# Editing a minibinder against a DinB-like protein

The target was a DinB-like domain-containing protein from Chromatiaceae, and the binder was a helical protein of 63 residues.

Target sequence: MTDARDDLDAASAGIPWHERRAADLGLRLYASFVSPAAILRAFRRDALQARTLAQGLSEEQGRARVRIVRFPGIEESSRDWSVYMTLDHLVMVNTAVMVLIHAICTDHNHGAEIGLEDVRPHDDAGPDRIVALEAAVERYTDVIQRLGTLRSRERHPHPWFGPLNARQWHAVAAIHNRTHRAQIEKILRRIQS

Starting binder sequence: DDDEDDEVFFTTMELATLLFKYGIDPDEFMKKLKEAMKNKNQREVIEILKKKKEILKEKKKKR

Structure prediction before any mutation:
């Protein structure tokens, strides 16, 4: 029996199953008891905090790959991302969820899944990702505000949580921003210590 | 209120973790929680979530 194969299996699984199940329950509670407007405030606050943290860095610091200790909610494959790569990932995910929520609420749901490989950041992500994130946050905000209650009968599958409605996808986006804002804070502690 | 937004988020995630850990049926729990939260403001929602969290800890601290 060899231990060398365990790392490959763990890397392909995303996050541990118990974290996925706890997060599934968490997003259901959050979407059920917190209004779309309050979730939007959290979404914006965490993304804009991530932007602000990145603005304080030199380009060299923002591009530097920095390995962090894994914490609940992040994958092994993301533990060595730079700050700019993390922003790039946020731009990709927030844009994808925005488009998906709009499609669900306007009956244009295409059935495509958001896969983990589809949102992997570019290795050479640069400082332009700061302005890109600001723009993505404002576009997401405009769409949510135009849609209002986010009521939908349609659902779209999430790779970890199964079929989700628009309010639940909105909750996922807010939780995701917080997770990666926390990741950026851990990166900064290693750079500035 | 930004502090209340953070608090409702963290309390919600802590409760979800306990529900999973203790194997509690989420549908039945959610039904009771929705009734308790009817016509409550955000501060009151936070306090209800905290109380349910503590009650779960007491009930599952057995034997």
């Amino acid at each position: 029996m060899t231990d060398a194969r365990d790392d490959l299996d763990a890397a392909s699984a995303g996050i541990p199953w118990h974290e996925r199940r706890a997060a599934d329950l968490g997003l259901r509670l959050y979407a059920s008891f917190v209004s779309p407007a309050a979730i939007l405030r959290a979404f914006r606050r965490d993304a804009l905090q991530a932007r602000t943290l990145a603005q304080g860095l030199s380009e060299e610091q923002g591009r530097a790959r920095v390995r962090i200790v894994r914490f609940p909610g992040i994958e092994e494959s993301s533990r060595d991302w730079s700050v700019y790569m993390t922003l790039d990932h946020l731009v990709m995910v927030n844009t994808a969820v925005m488009v998906l929520i709009h499609a669900i609420c306007t009956d244009h749901n295409h059935g495509a899944e958001i896969g983990l490989e589809d949102v992997r950041p570019h290795d050479d992500a640069g400082p332009d990702r700061i302005v890109a994130l600001e723009a993505a946050v404002e576009r997401y905000t405009d769409v949510i505000q135009r849609l209002g209650t986010l009521r939908s009968r349609e659902r779209h599958p999430h790779p970890w949580f199964g079929p989700l409605n628009a309010r639940q996808w909105h909750a996922v986006a807010a939780i995701h921003n917080r997770t990666h804002r926390a990741q950026i804070e851990k990166i900064l502690r290693r750079i500035q210590s | 209120d930004d502090d209340e937004d953070d608090e409702v988020f963290f309390t919600t995630m802590e409760l979800a973790t306990l529900l999973f850990k203790y194997g509690i049926d989420p549908d039945e729990f959610m039904k009771k929680l929705k009734e308790a939260m009817k016509n409550k403001n955000q501060r009151e929602v936070i306090e209800i979530l905290k109380k349910k969290k503590e009650i779960l800890k007491e009930k599952k601290k057995k034997r």

All structures and binding effects described here were computed, and none was measured in a laboratory.

The target's site was mostly helical. Leu25, Leu29, Tyr30, Phe33, Val34 and Ile175 formed a largely nonpolar surface, flanked by Trp17, His18 and Arg21 at one end and by Arg41, Arg45 and Arg178 at the other. The binder's first helix ran along this site, while its second helix covered Leu25, Leu29 and Phe33.

## Step 1: F9Y

F9Y added a hydroxyl to the binder's Phe9, which lay in the first helix against target residues Tyr30, Ile175 and Arg178. The variant was a far poorer predicted binder than the starting design. It could not be placed reliably on the target, so the hydroxyl may have been hard to accommodate in this particular sequence.

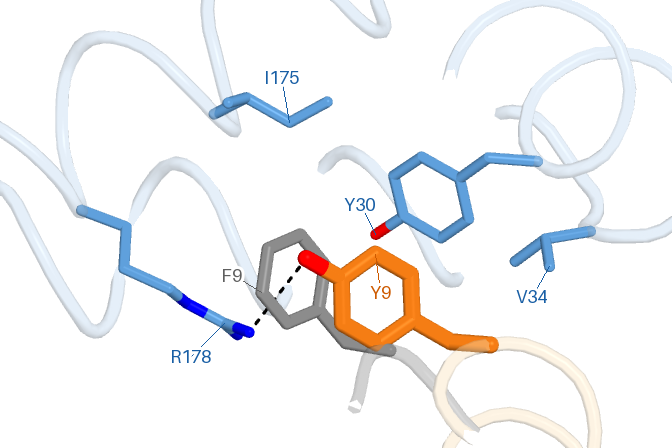
F9Y is shown with the old side chain in gray, the new one in orange, and target residues Tyr30, Val34, Ile175 and Arg178 in blue. The close-ups each come from a single predicted structure, whose polar contacts are dashed; the text counts only contacts that most of the models share.

## Step 2: M30D

In the binder's second helix, M30D replaced a methionine that rested on the target's Leu29 and Phe33. The predicted effect was strongly negative. No dependable binding geometry emerged, probably because a short, charged side chain is costly to bury against nonpolar groups.

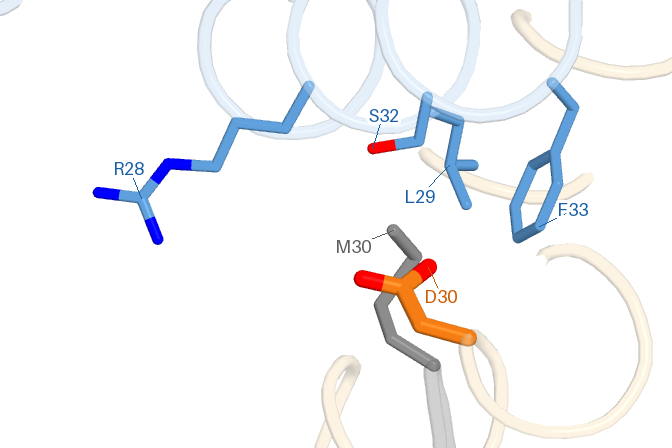
M30D is overlaid on the earlier pose, beside target residues Arg28, Leu29, Ser32 and Phe33.

## Step 3: K34N

One helical turn along, K34N shortened the binder's Lys34, which lay against the target's Phe33. The variant scored below the starting design. Its placement was uncertain, but asparagine plausibly lacked the run of methylene groups that lets lysine cover an aromatic ring.

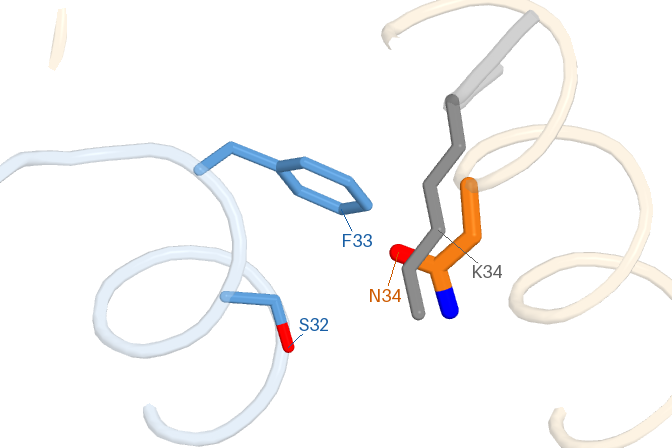
K34N appears with target residues Ser32 and Phe33.

## Step 4: M37W

The binder's Met37 also touched the target's Phe33, and M37W exchanged it for tryptophan. This edit was expected to hurt binding. The new contacts were unresolved, although a broad, rigid indole may have fitted less easily than flexible methionine.

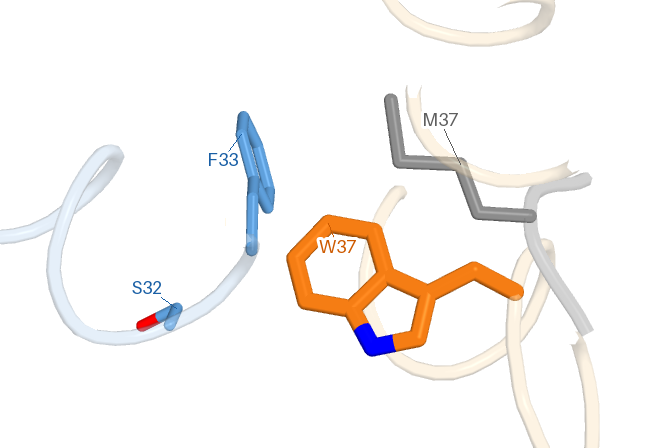
M37W is drawn beside target residues Ser32 and Phe33.

## Step 5: L19F

L19F enlarged Leu19 in the binder's first helix, where it met the target's Leu25. The variant came out far behind in the prediction. It had no well-defined position on the target, and since both side chains are nonpolar, size or shape was the likelier cause.

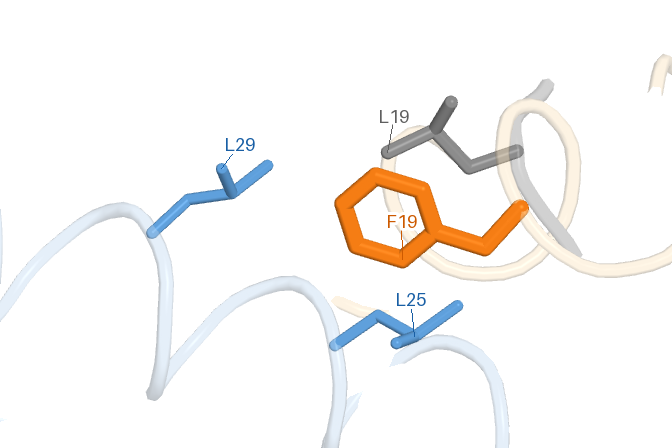
L19F is superimposed on the earlier pose, near target residues Leu25 and Leu29.

## Step 6: Q42F

Q42F altered the binder's third helix, where Gln42 only grazed the target's Ala38 and Arg41. The variant scored far below the starting design. Its binding mode was uncertain, and glutamine's faint contacts did not explain so large a loss.

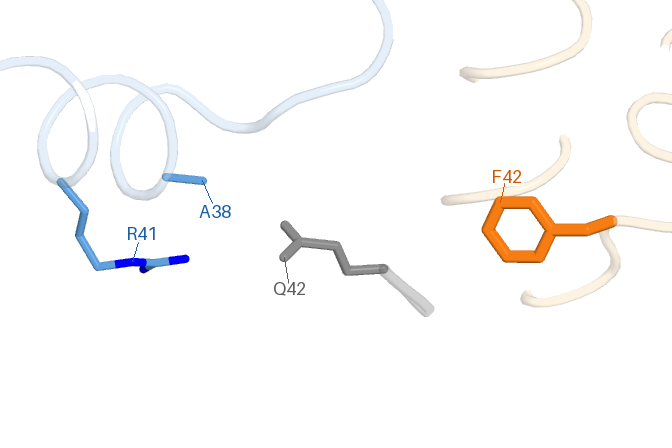
Q42F is laid over the earlier pose, with target residues Ala38 and Arg41.

## Step 7: A16I

A16I put a branched side chain in place of the binder's Ala16, which touched the target's Leu25 from the first helix. The result was a much poorer predicted binder. No reliable complex emerged, perhaps because the helices approached too closely near the target's Gly26 to admit isoleucine.

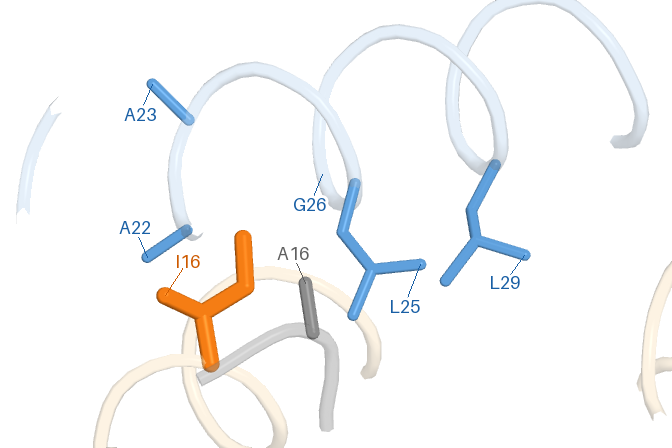
A16I is shown among target residues Ala22, Ala23, Leu25, Gly26 and Leu29.

## Step 8: M13Q

The binder's Met13 nestled against the target's Gly26, Tyr30 and Ile175, and M13Q substituted an amide of similar length. The edit was expected to hurt binding greatly. The variant could not be positioned with confidence, possibly because this nonpolar patch offered the amide too few hydrogen-bond partners.

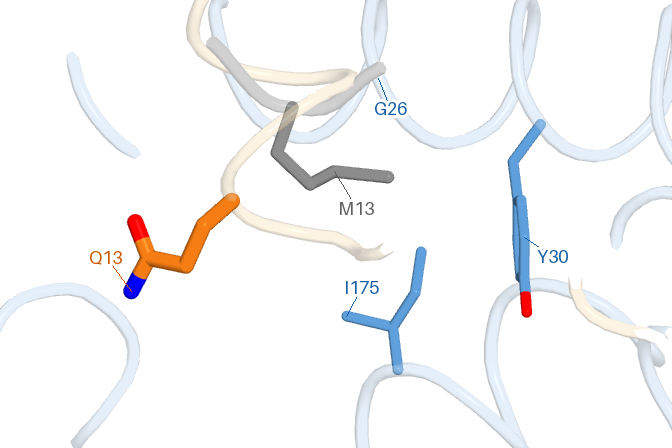
M13Q is overlaid on the earlier pose, beside target residues Gly26, Tyr30 and Ile175.

## Step 9: D2L, D5A and F20N

D2L, D5A and F20N changed both ends of the binder's first helix. Asp2 had touched the target's Arg45 and made a backbone hydrogen bond with it, Asp5 had formed a salt bridge with the target's Arg41, and Phe20 had leaned on the target's Trp17, His18 and Arg21.

The combination came out behind in the prediction, leaving the starting sequence as the best design so far. The new contacts were uncertain. Lost charge pairing or lost aromatic packing could have been responsible, but their effects could not be separated.

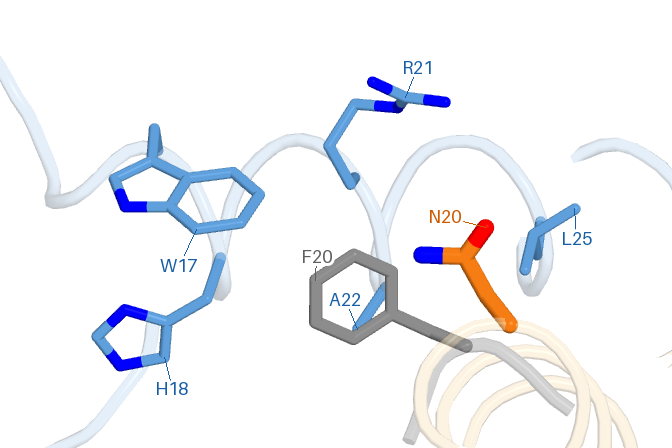
F20N is superimposed on the earlier pose, near target residues Trp17, His18 and Arg21.

## Step 10: T11V

T11V swapped a hydroxyl for a methyl group on the binder's Thr11, a first-helix residue with no consistent target contact. The predicted effect was positive, and the edit was carried forward. Val11 made no lasting contact either, so any explanation, such as better packing within the binder, remained a guess.

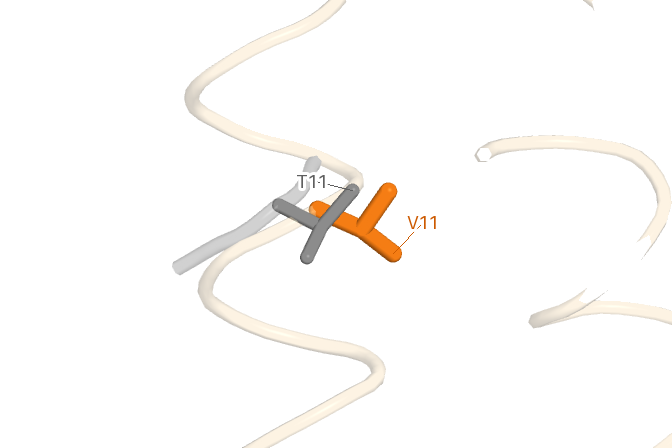
T11V is shown with no target residue near enough to draw.

## Step 11: L15F

L15F introduced a ring at the binder's Leu15, which sat against the target's Leu29. The variant scored about level with the best design so far and was not kept. Phe15 only brushed Leu29. Binder residues Leu19 and Phe20 gained packing on the target's Leu25 and Ala22, respectively, while Asp2 lost its packing on the target's Arg45, so the changes may have cancelled out.

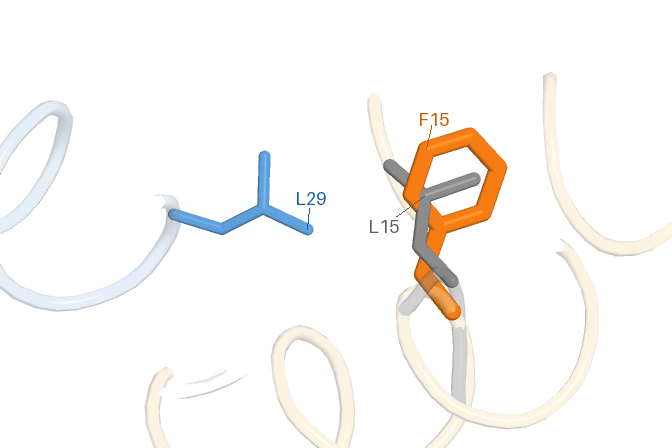
L15F appears beside the target's Leu29.

## Step 12: K34R

K34R exchanged the binder's Lys34, still resting on the target's Phe33, for another long, positively charged residue. The variant was a better predicted binder, and K34R joined T11V in the best design so far. Arg34 kept the Phe33 contact, and the binder's Phe20 gained one with the target's Ala22. Taken with K34N, this suggested that reach mattered here, and arginine's flat guanidinium group may also have suited the ring.

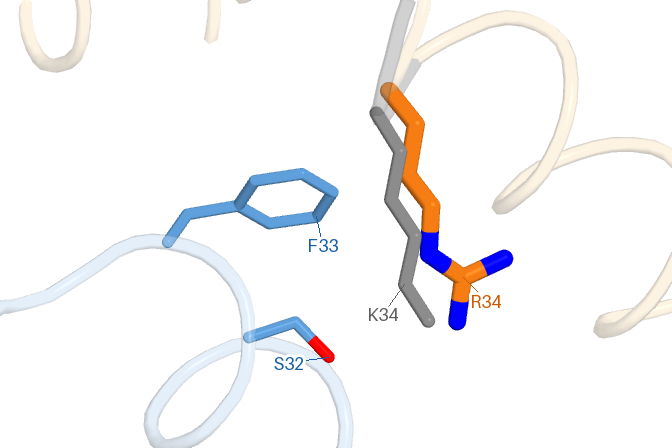
K34R is drawn with target residues Ser32 and Phe33.

## Step 13: F9Y, D27E and M37V

F9Y, D27E and M37V were made together. The binder's Phe9 had contacted the target's Tyr30, Ile175 and Arg178. In the second helix, Asp27 by now formed a salt bridge with the target's Arg28, and Met37 touched the target's Phe33.

The predicted effect was roughly neutral, and the set was dropped. Tyr9 kept Tyr30 and Arg178 but lost Ile175, Glu27 lost the salt bridge, and Val37 still reached Phe33. The binder's Met30 gained contact with the target's Arg28. The large penalty of step 1 did not recur, suggesting that tyrosine's effect depended on the surrounding sequence.

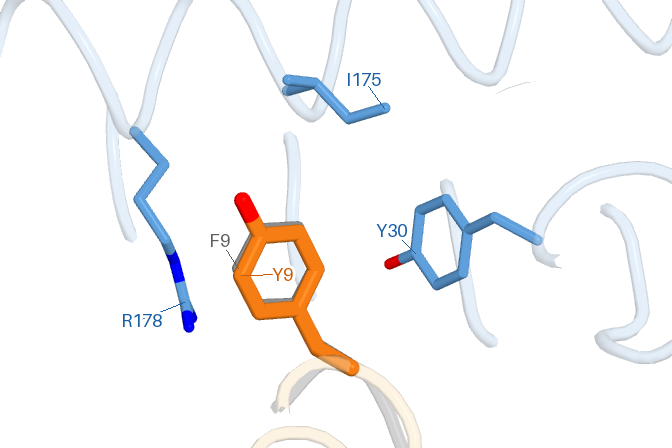
F9Y is shown against target residues Tyr30, Ile175 and Arg178.

## Step 14: V45M

V45M lengthened Val45 in the binder's third helix, which scarcely reached the target's Phe33. The variant scored far below the best design so far. Met45 did settle against Phe33, and the binder's Asp2 gained a salt bridge with the target's Arg45, while Phe20 lost the target's Ala22. These contacts did not account for the size of the loss, though methionine may have crowded its neighbors.

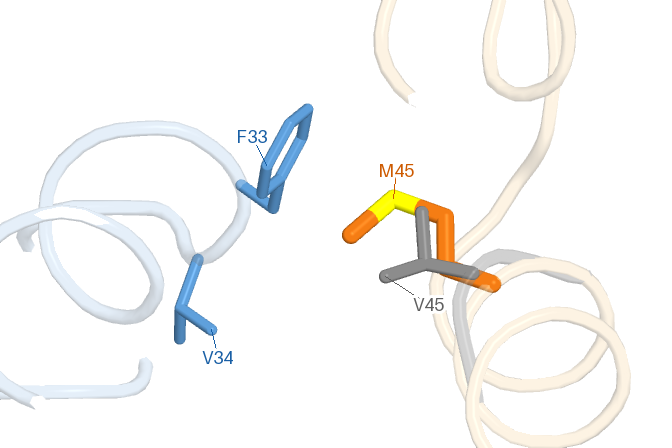
V45M appears with target residues Phe33 and Val34.

## Step 15: M30K

M30K placed a positive charge at the binder's Met30, which covered the target's Leu29 and Phe33. The variant came out far behind in the prediction and was discarded. Lys30 reached both residues, and the binder's Leu19 gained contact with the target's Leu25, but its Leu15 lost Leu29. Since aspartate had also fared badly, this position probably disfavored charge of either sign.

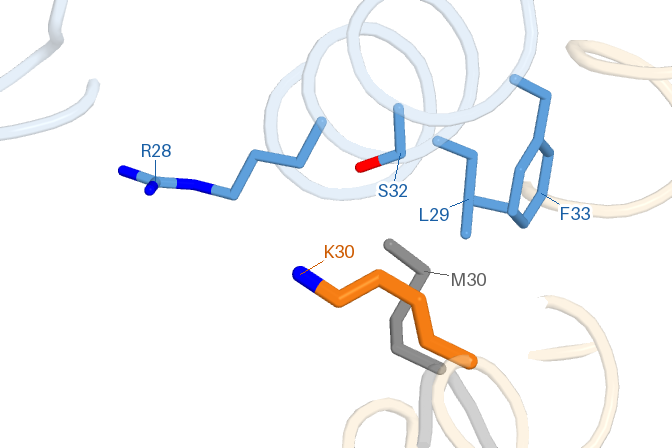
M30K is drawn among target residues Arg28, Leu29, Ser32 and Phe33.

## Step 16: D2P, F9Y and A16G

D2P, F9Y and A16G all fell in the binder's first helix. Asp2 had met the target's Arg45 through packing and a backbone hydrogen bond, Phe9 had lain against the target's Tyr30, Ile175 and Arg178, and Ala16 had touched the target's Leu25.

The combination came out ahead of the best design so far in the prediction, and all three edits were kept. Pro2 only grazed Arg45, Tyr9 retained Tyr30 and Arg178, and Gly16 lightly touched the target's Ala22, Leu25, Gly26 and Leu29. Glycine may have eased a close approach, and proline often suits the start of a helix, but no single edit could be credited.

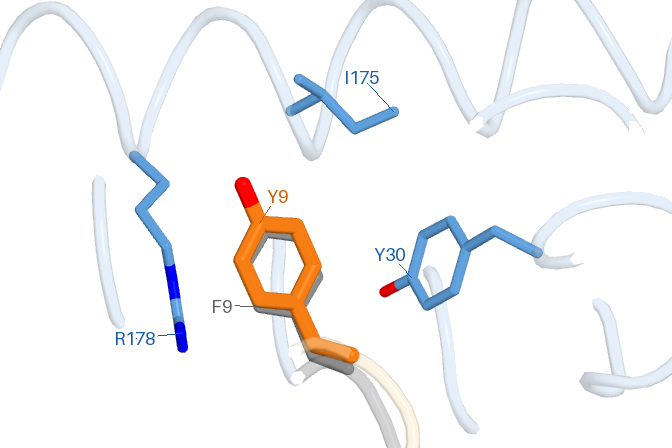
F9Y is shown beside target residues Tyr30, Ile175 and Arg178.

## The design with D2P, F9Y, T11V, A16G and K34R

Best overall sequence: DPDEDDEVYFVTMELGTLLFKYGIDPDEFMKKLREAMKNKNQREVIEILKKKKEILKEKKKKR

This design, from step 16, was a far better predicted binder than the starting design, and its interface was modelled with confidence.

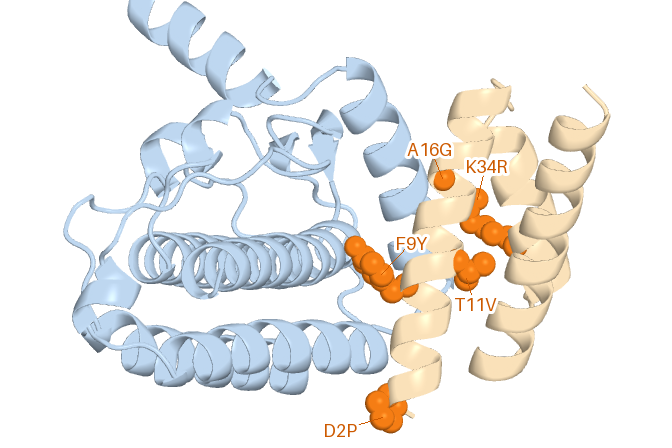
The final complex has the target in pale blue and the binder in pale orange, with side chains that differ from the start as orange spheres.

## What this target wants from a binder

The predictions favored a largely nonpolar binder face with acidic residues at its edges. On the first helix, an aromatic ring at position 9 met the target's Tyr30 and Arg178, Met13 covered its Gly26, Tyr30 and Ile175, and Phe20 met the patch around its Trp17. Binder residues Val8, Thr12, Leu15 and Pro26 filled out the surface.

On the second helix, Met30, Leu33, Arg34 and Met37 surrounded the target's Phe33, with a nonpolar side chain favored at position 30 and a long one, preferably arginine, at 34. At the edges, the binder's Asp5 paired with the target's Arg41 and Arg45, Asp6 with Arg45 and Arg178, and Asp27 with Arg28.

The predictions also favored a small residue at binder position 16 and valine over threonine at 11. They disfavored charge at 30, glutamine at 13, and the larger side chains tried at 16, 19, 37, 42 and 45. Tyrosine at position 9 was accepted only alongside other edits.